The target was tRNA pseudouridine synthase A, an enzyme that converts uridine to pseudouridine in tRNA.

Target sequence: MTALVRLRLDISYDGSDFAGWARQPGQRTVQGVIEDALARVLRLDPAPVLTVAGRTDAGVHARGQVAHVVVPHAAYTAVNGTLPRRLAGVLPPDVRVWRIAPAPDTFDARFSALSRRYEYRVCDDPVGVEPLRRRDVLWHPRPLNLDRMNAACALLLGEHDFAAYCRRREGATTIRKLLRYEWTREEPRLAVATVEADAFCHSMVRALVGALLMVGDGRRDIEWPAQVLAAGVRDSSVNVAPAHGLSLEEIRYPDAGDFARRAQETRRVRTLNATGGGSAPAEAAGEGADASESSSARVS

Starting minibinder, 74 residues: MEPINELKVEYALTAIINLFYDYAAEHGGTTDEIMAALADDQRALRKKYGLNDAEFELFVERFRSFIEEYLASQ

Predicted complex (target, then binder):
Amino acid sequence: MTALVRLRLDISYDGSDFAGWARQPGQRTVQGVIEDALARVLRLDPAPVLTVAGRTDAGVHARGQVAHVVVPHAAYTAVNGTLPRRLAGVLPPDVRVWRIAPAPDTFDARFSALSRRYEYRVCDDPVGVEPLRRRDVLWHPRPLNLDRMNAACALLLGEHDFAAYCRRREGATTIRKLLRYEWTREEPRLAVATVEADAFCHSMVRALVGALLMVGDGRRDIEWPAQVLAAGVRDSSVNVAPAHGLSLEEIRYPDAGDFARRAQETRRVRTLNATGGGSAPAEAAGEGADASESSSARVS
Amino acid sequence: MEPINELKVEYALTAIINLFYDYAAEHGGTTDEIMAALADDQRALRKKYGLNDAEFELFVERFRSFIEEYLASQ
């Protein structure tokens, strides 16, 4: 019996030149470059397969992405604790794996996650975005009223059916718990959204940002995003914010001894009614109908 | 009894579970319905990783068990 080891990877990337996370035939993807690098450094054929905590669509960045992989224990010990450095020697400059460590067999990068936190960066200066920040800051050349935006965010917090902010699929749940949504002025020209939930449905963060930009620039009232939420169907007047302003910042996990307990907690049936509901299952955040979603249903 | 290469089974299992996560994000269904919907993908992964009969039976059984555990958690 070949001994195996489960490894957690902590990953960051500039998503600008990727067709998203998920491996696709003929496309440059974050998953593909990391799997190929692992195969090369660990001398594995075929390449090992990653499971990611939160898939990101084309153009979306990450500072705190997490994945896991299972590899032969002998291959891992042969690199003697140098795996992140060896990967750095073969990975392109737009992807880094900062840390790799053994994880318990009960750890699942996606299923074990407690929450995901995104940030979205917007410049509302009419003159433009700092040129060195053009890849990760959206230029929105209309003044944003963050007090109005935060008042609107407060109405969205908690557990709801976020179908109006998701690409809805037949039979799939869109019930999520929005833990945090707030806008801060980090610099005079830079507004930053922080969005955290137990999980996100497809395009949810970018749709939430798009709605709040309309509140912030005066096109919609403070109550409008909550009215959209209550209507329960995708509203065509919500403009999904561009990918390049979005970054996955952090994924929270239980303490090591709690992974089995967290899995038990996510098994509870979820329902919503006017006064509350159950727990949402953990799901990875994703982007719209981009190729990253489609490619993971295909084997080529 | 055919030999089992656990690494091949694990690679195939990880790949089909990733496809299942994508399927479940868009669809509901029973375990049997999901297994049927992903049957071509299971066979393609068998071919890709070169799973023999024993390895494929183990792969299918583990995948079915995973789906049942996942659905019980909903």

The site combined target strand residues L4, V70 and P72 with loop residues around P46–R55 and D108–F111 and parts of the C-terminal region. The binder's first helix supplied most of the interface, supported by its second and third. All structures and binding outcomes were computed rather than measured in the laboratory. Each step made one change to the template, the best design up to that point.

## Step 1: D41L

Binder D41, in helix 2, had no stable contact with the target. The predicted binding outlook for D41L was negative, and the change was dropped. Leucine only grazed target V299, while the binder shifted and lost polar links to target D108 and R267. That rearrangement may have outweighed new contacts near target P46.

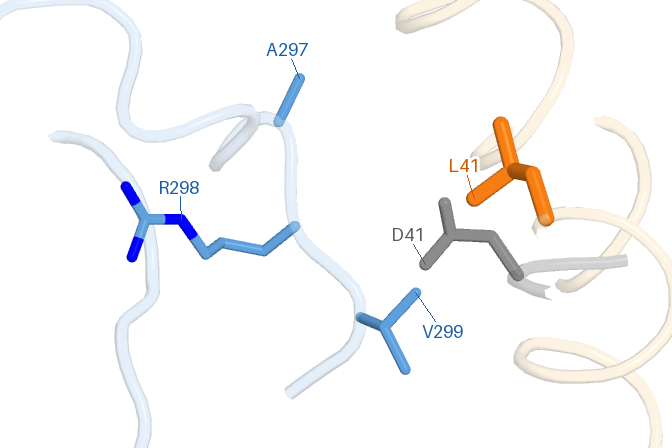
D41L beside target A297, R298 and V299, with the old side chain gray, the new one orange and target residues blue. Here and below, any dashes link polar atoms that lie close in one sampled model; the description keeps to bonds found in a majority of the models.

## Step 2: Y70M

Binder Y70, in helix 3, rested against target F111. Compared with the template, the computed outcome for Y70M was a wash, so tyrosine stayed. Methionine still met F111, suggesting that either hydrophobic side chain could serve, although the binder moved and lost its salt bridge to target R267.

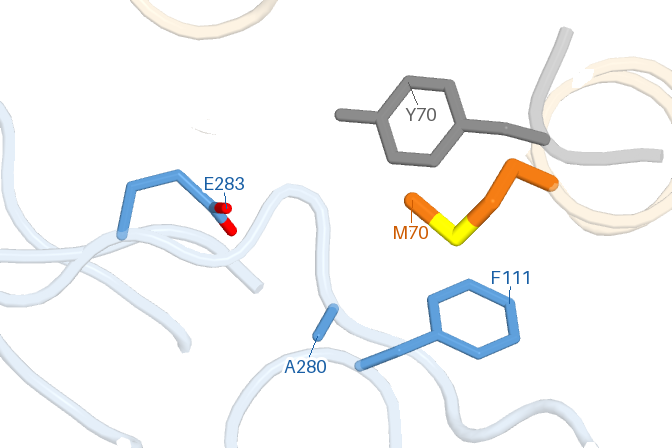
Y70M with target F111, A280 and E283.

## Step 3: D22E

Binder D22, in helix 1, formed a salt bridge with target R55. When D22E was introduced, predicted binding improved, and this design became the template. Glutamate kept the bridge and also packed against R55, probably helped by its extra methylene group. Elsewhere, binder N18 settled against target T51, and binder D41 paired with target R298.

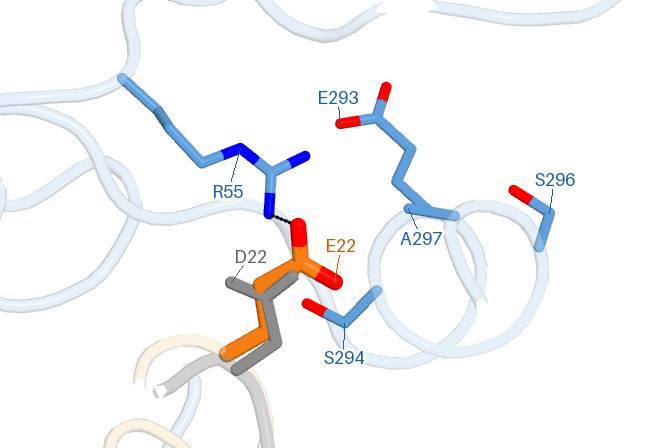
D22E with target R55, S296 and A297.

## Step 4: D41E

Binder D41 now lay against target R298 in a salt bridge. The modelled outlook for D41E was neutral, and aspartate was retained. Glutamate found no lasting partner, so the bridge appeared dispensable. Given the earlier leucine result, a polar or acidic character may have mattered more here than a particular contact.

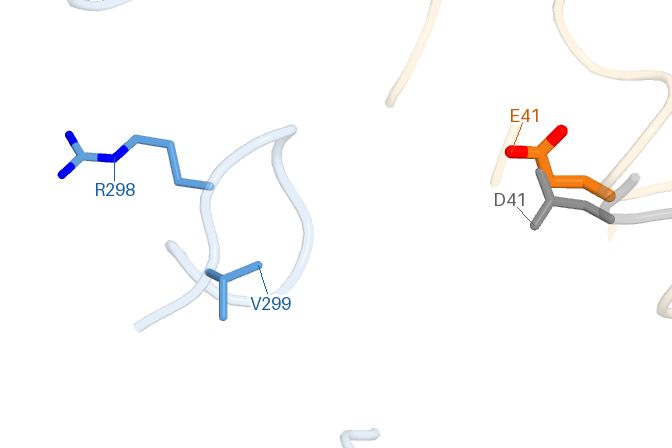
D41E with target R298 and V299.

## Step 5: T14S

Binder T14, in helix 1, sat against target V49. Relative to the template, T14S was a predicted gain and was carried forward. Serine preserved the V49 contact, and binder Y11 acquired a hydrogen bond to the backbone of target P46. Removing a methyl group may have let the helix fit this loop more comfortably.

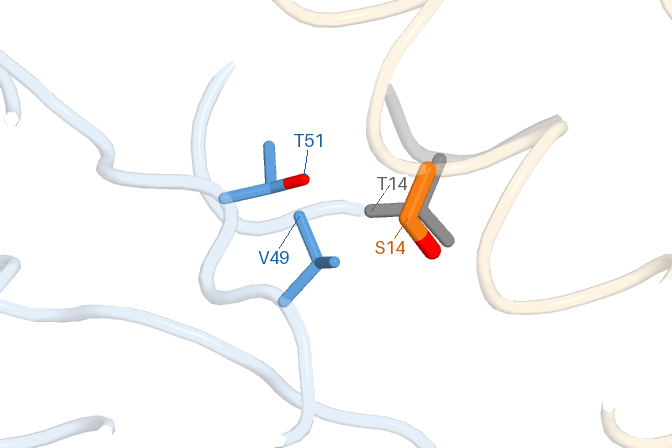
T14S with target V49 and T51.

## Step 6: L7Y

Binder L7, early in helix 1, contacted target L4 and P72. With L7Y in the template, computed binding weakened, so leucine remained. Tyrosine met P72 but not L4, and binder Y11 lost its hydrogen bond to target P46. The larger ring probably fitted this hydrophobic patch less well.

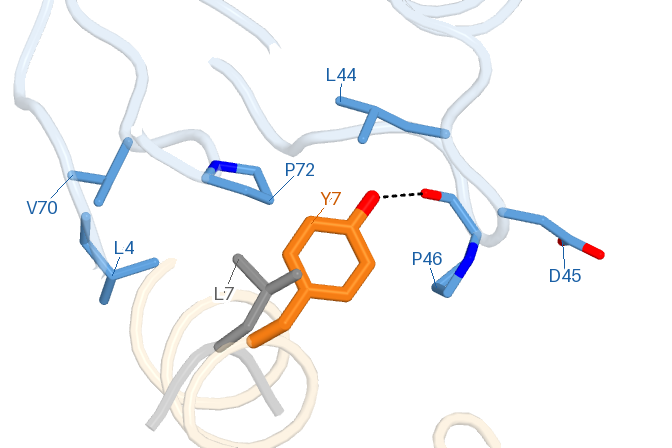
L7Y with target L4, P46, V70 and P72.

## Step 7: H27Y

Binder H27, in the loop after helix 1, brushed target E170 and A172. The predicted outlook for H27Y was neutral, and it was not adopted. Tyrosine hydrogen-bonded to target R169 and lay against R169, G171 and A172. The contacts did not explain why this brought no benefit.

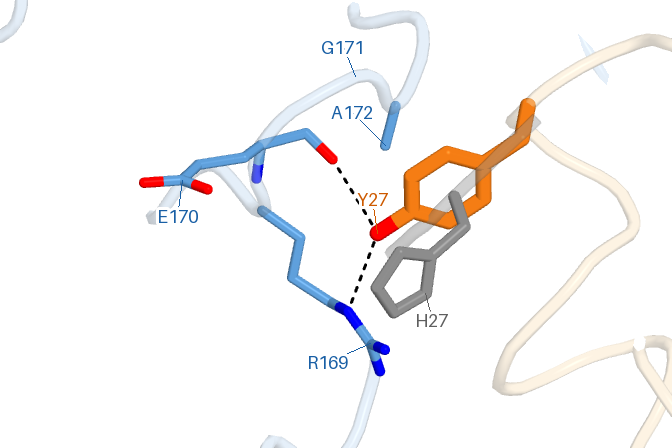
H27Y with target R169, E170, G171 and A172.

## Step 8: Y11G

Binder Y11, in helix 1, covered target P46, A47 and P48 and hydrogen-bonded to the P46 backbone. Against the template, the modelled outcome for Y11G was a large loss, and tyrosine was kept. Glycine made only slight contact with target V49, and the binder shifted. Losing the ring's packing against the prolines was a likely cause, although glycine can also destabilize a helix.

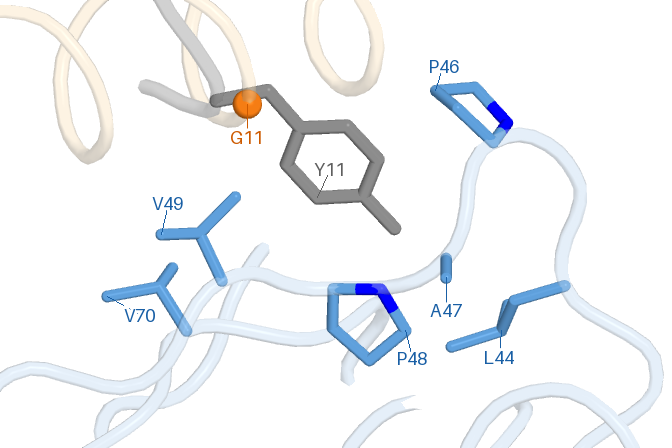
Y11G with target P46, A47, P48 and V49.

## Step 9: S73A

Binder S73, at the end of helix 3, touched target F111 and T266. Introducing S73A left predicted binding essentially unchanged, and the template stood. Alanine kept only the F111 contact, implying that the hydroxyl and the T266 contact contributed little.

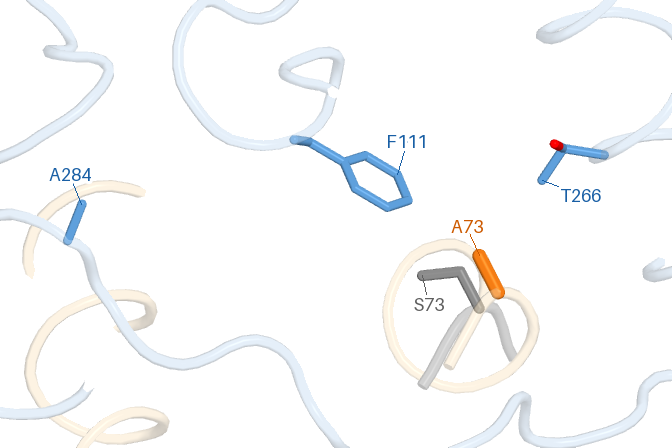
S73A with target F111, T266 and A284.

## Step 10: Q74H

The binder's last residue, Q74, scarcely reached target A285. For Q74H the computed outlook was neutral, so glutamine stayed. Histidine leaned on target F111, while the binder moved and its L19 left target R298. The gain and loss may have cancelled.

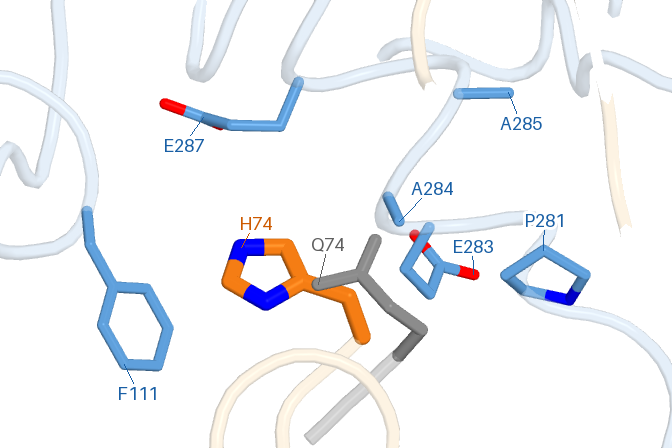
Q74H with target F111, P281 and A285.

## Step 11: E22W

Binder E22 lay against target R55 and S296, forming a salt bridge with the arginine. Set against the template, E22W was a predicted loss and was discarded. Tryptophan still packed against R55 but could not pair with its charge. Together with the aspartate result, this suggested that the position benefited from both negative charge and sufficient reach.

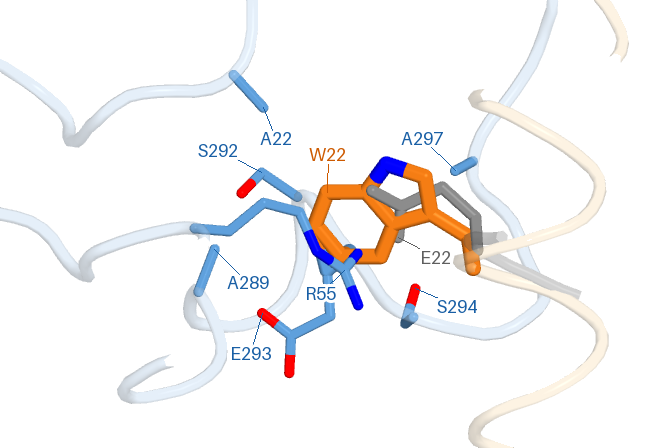
E22W with target R55, E293 and S294.

## Step 12: N18W

Binder N18, in helix 1, hydrogen-bonded to the backbone of target L50 and to target T51, against which it also rested. When N18W was introduced, modelled binding weakened greatly, and asparagine was retained. The variant could not be placed reliably on the target, leaving its contacts unknown. Plausibly, the bulky indole could neither fit nor replace the amide's hydrogen bonds.

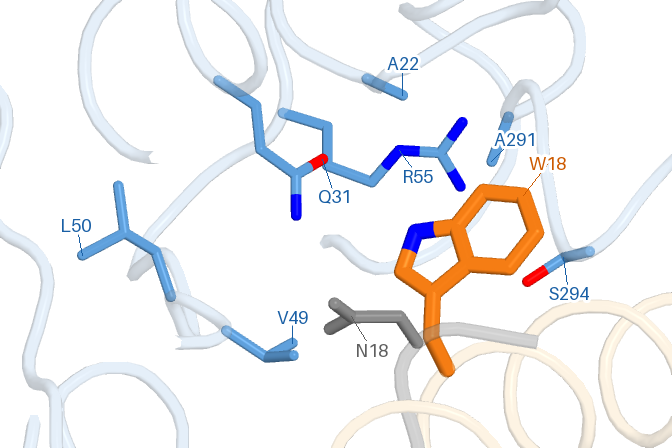
N18W with target Q31, V49, L50 and R55.

## Step 13: Q74W

Binder Q74 still made only glancing contact with target A285. The predicted outlook for Q74W was neutral, and the template was unaltered. Tryptophan met target A280, and in the shifted complex binder E26 formed a salt bridge with target R176. As with histidine, the result suggested a tolerant chain end.

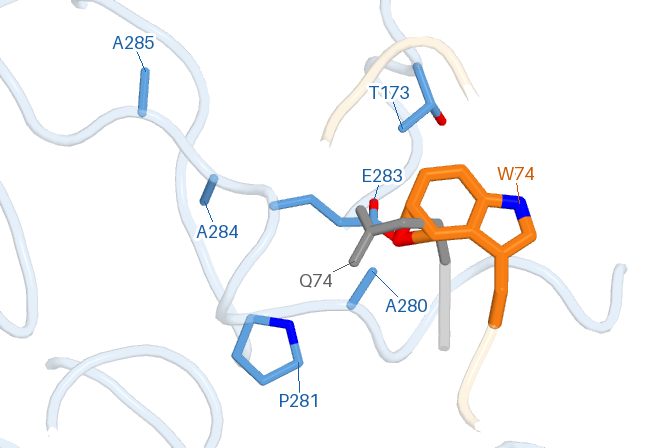
Q74W with target A280, P281 and A285.

## Step 14: F66W

Binder F66, in helix 3, lightly touched target D108 and F111. With the template as the comparison, the computed outcome for F66W was a loss, so phenylalanine remained. Tryptophan held no consistent contact, and binder S73 came away from target F111 as the binder repositioned. The added bulk may have disturbed the seating of helix 3.

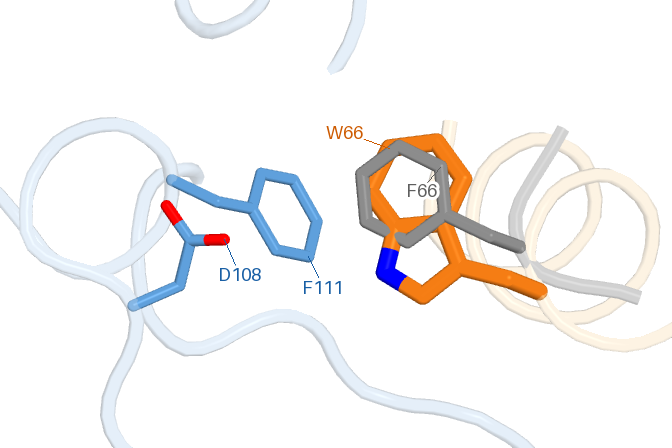
F66W with target D108 and F111.

## Step 15: A25Q

Binder A25, late in helix 1, just reached target E287. Introducing A25Q left expected binding about the same, and the change was not kept. Glutamine skimmed target A172, R176, F200 and other residues, apparently without finding a firm partner.

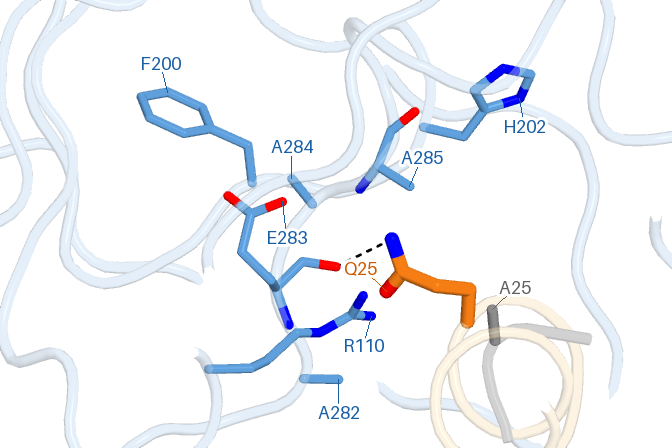
A25Q with target R110, F200, H202 and A282.

## The final design and the target's preferences

The best design was D22E+T14S: MEPINELKVEYALSAIINLFYEYAAEHGGTTDEIMAALADDQRALRKKYGLNDAEFELFVERFRSFIEEYLASQ

Its predicted binding was far better than that of the starting design, and its interface was modelled with confidence.

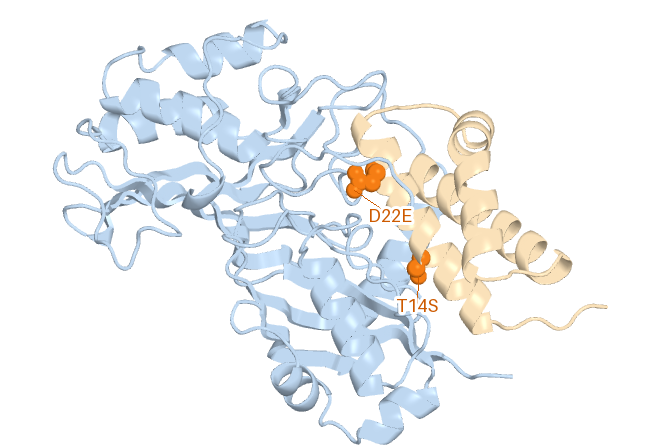
The final complex, with the target pale blue, the binder pale orange and the changed binder side chains S14 and E22 as orange spheres.

The predictions favored an interface carried by binder helix 1. They preferred leucine at position 7 against target L4 and P72, tyrosine at 11 over target P46–P48, and a small serine at 14 beside target V49. On the polar side, they favored asparagine at 18 to hydrogen-bond with target L50 and T51, and glutamate at 22 to pair with and pack against target R55. Helices 2 and 3 added support at target V299 and F111, with either tyrosine or methionine serving at binder position 70.

The predictions disfavored larger aromatic side chains at binder positions 7, 18, 22 and 66, glycine at 11, and leucine in place of the acid at 41. The heaviest penalties fell at 11 and 18. Changes at 25, 27, 73 and 74 made little difference even when they added contacts, whereas the predicted gains came from small adjustments to side chains already in the interface.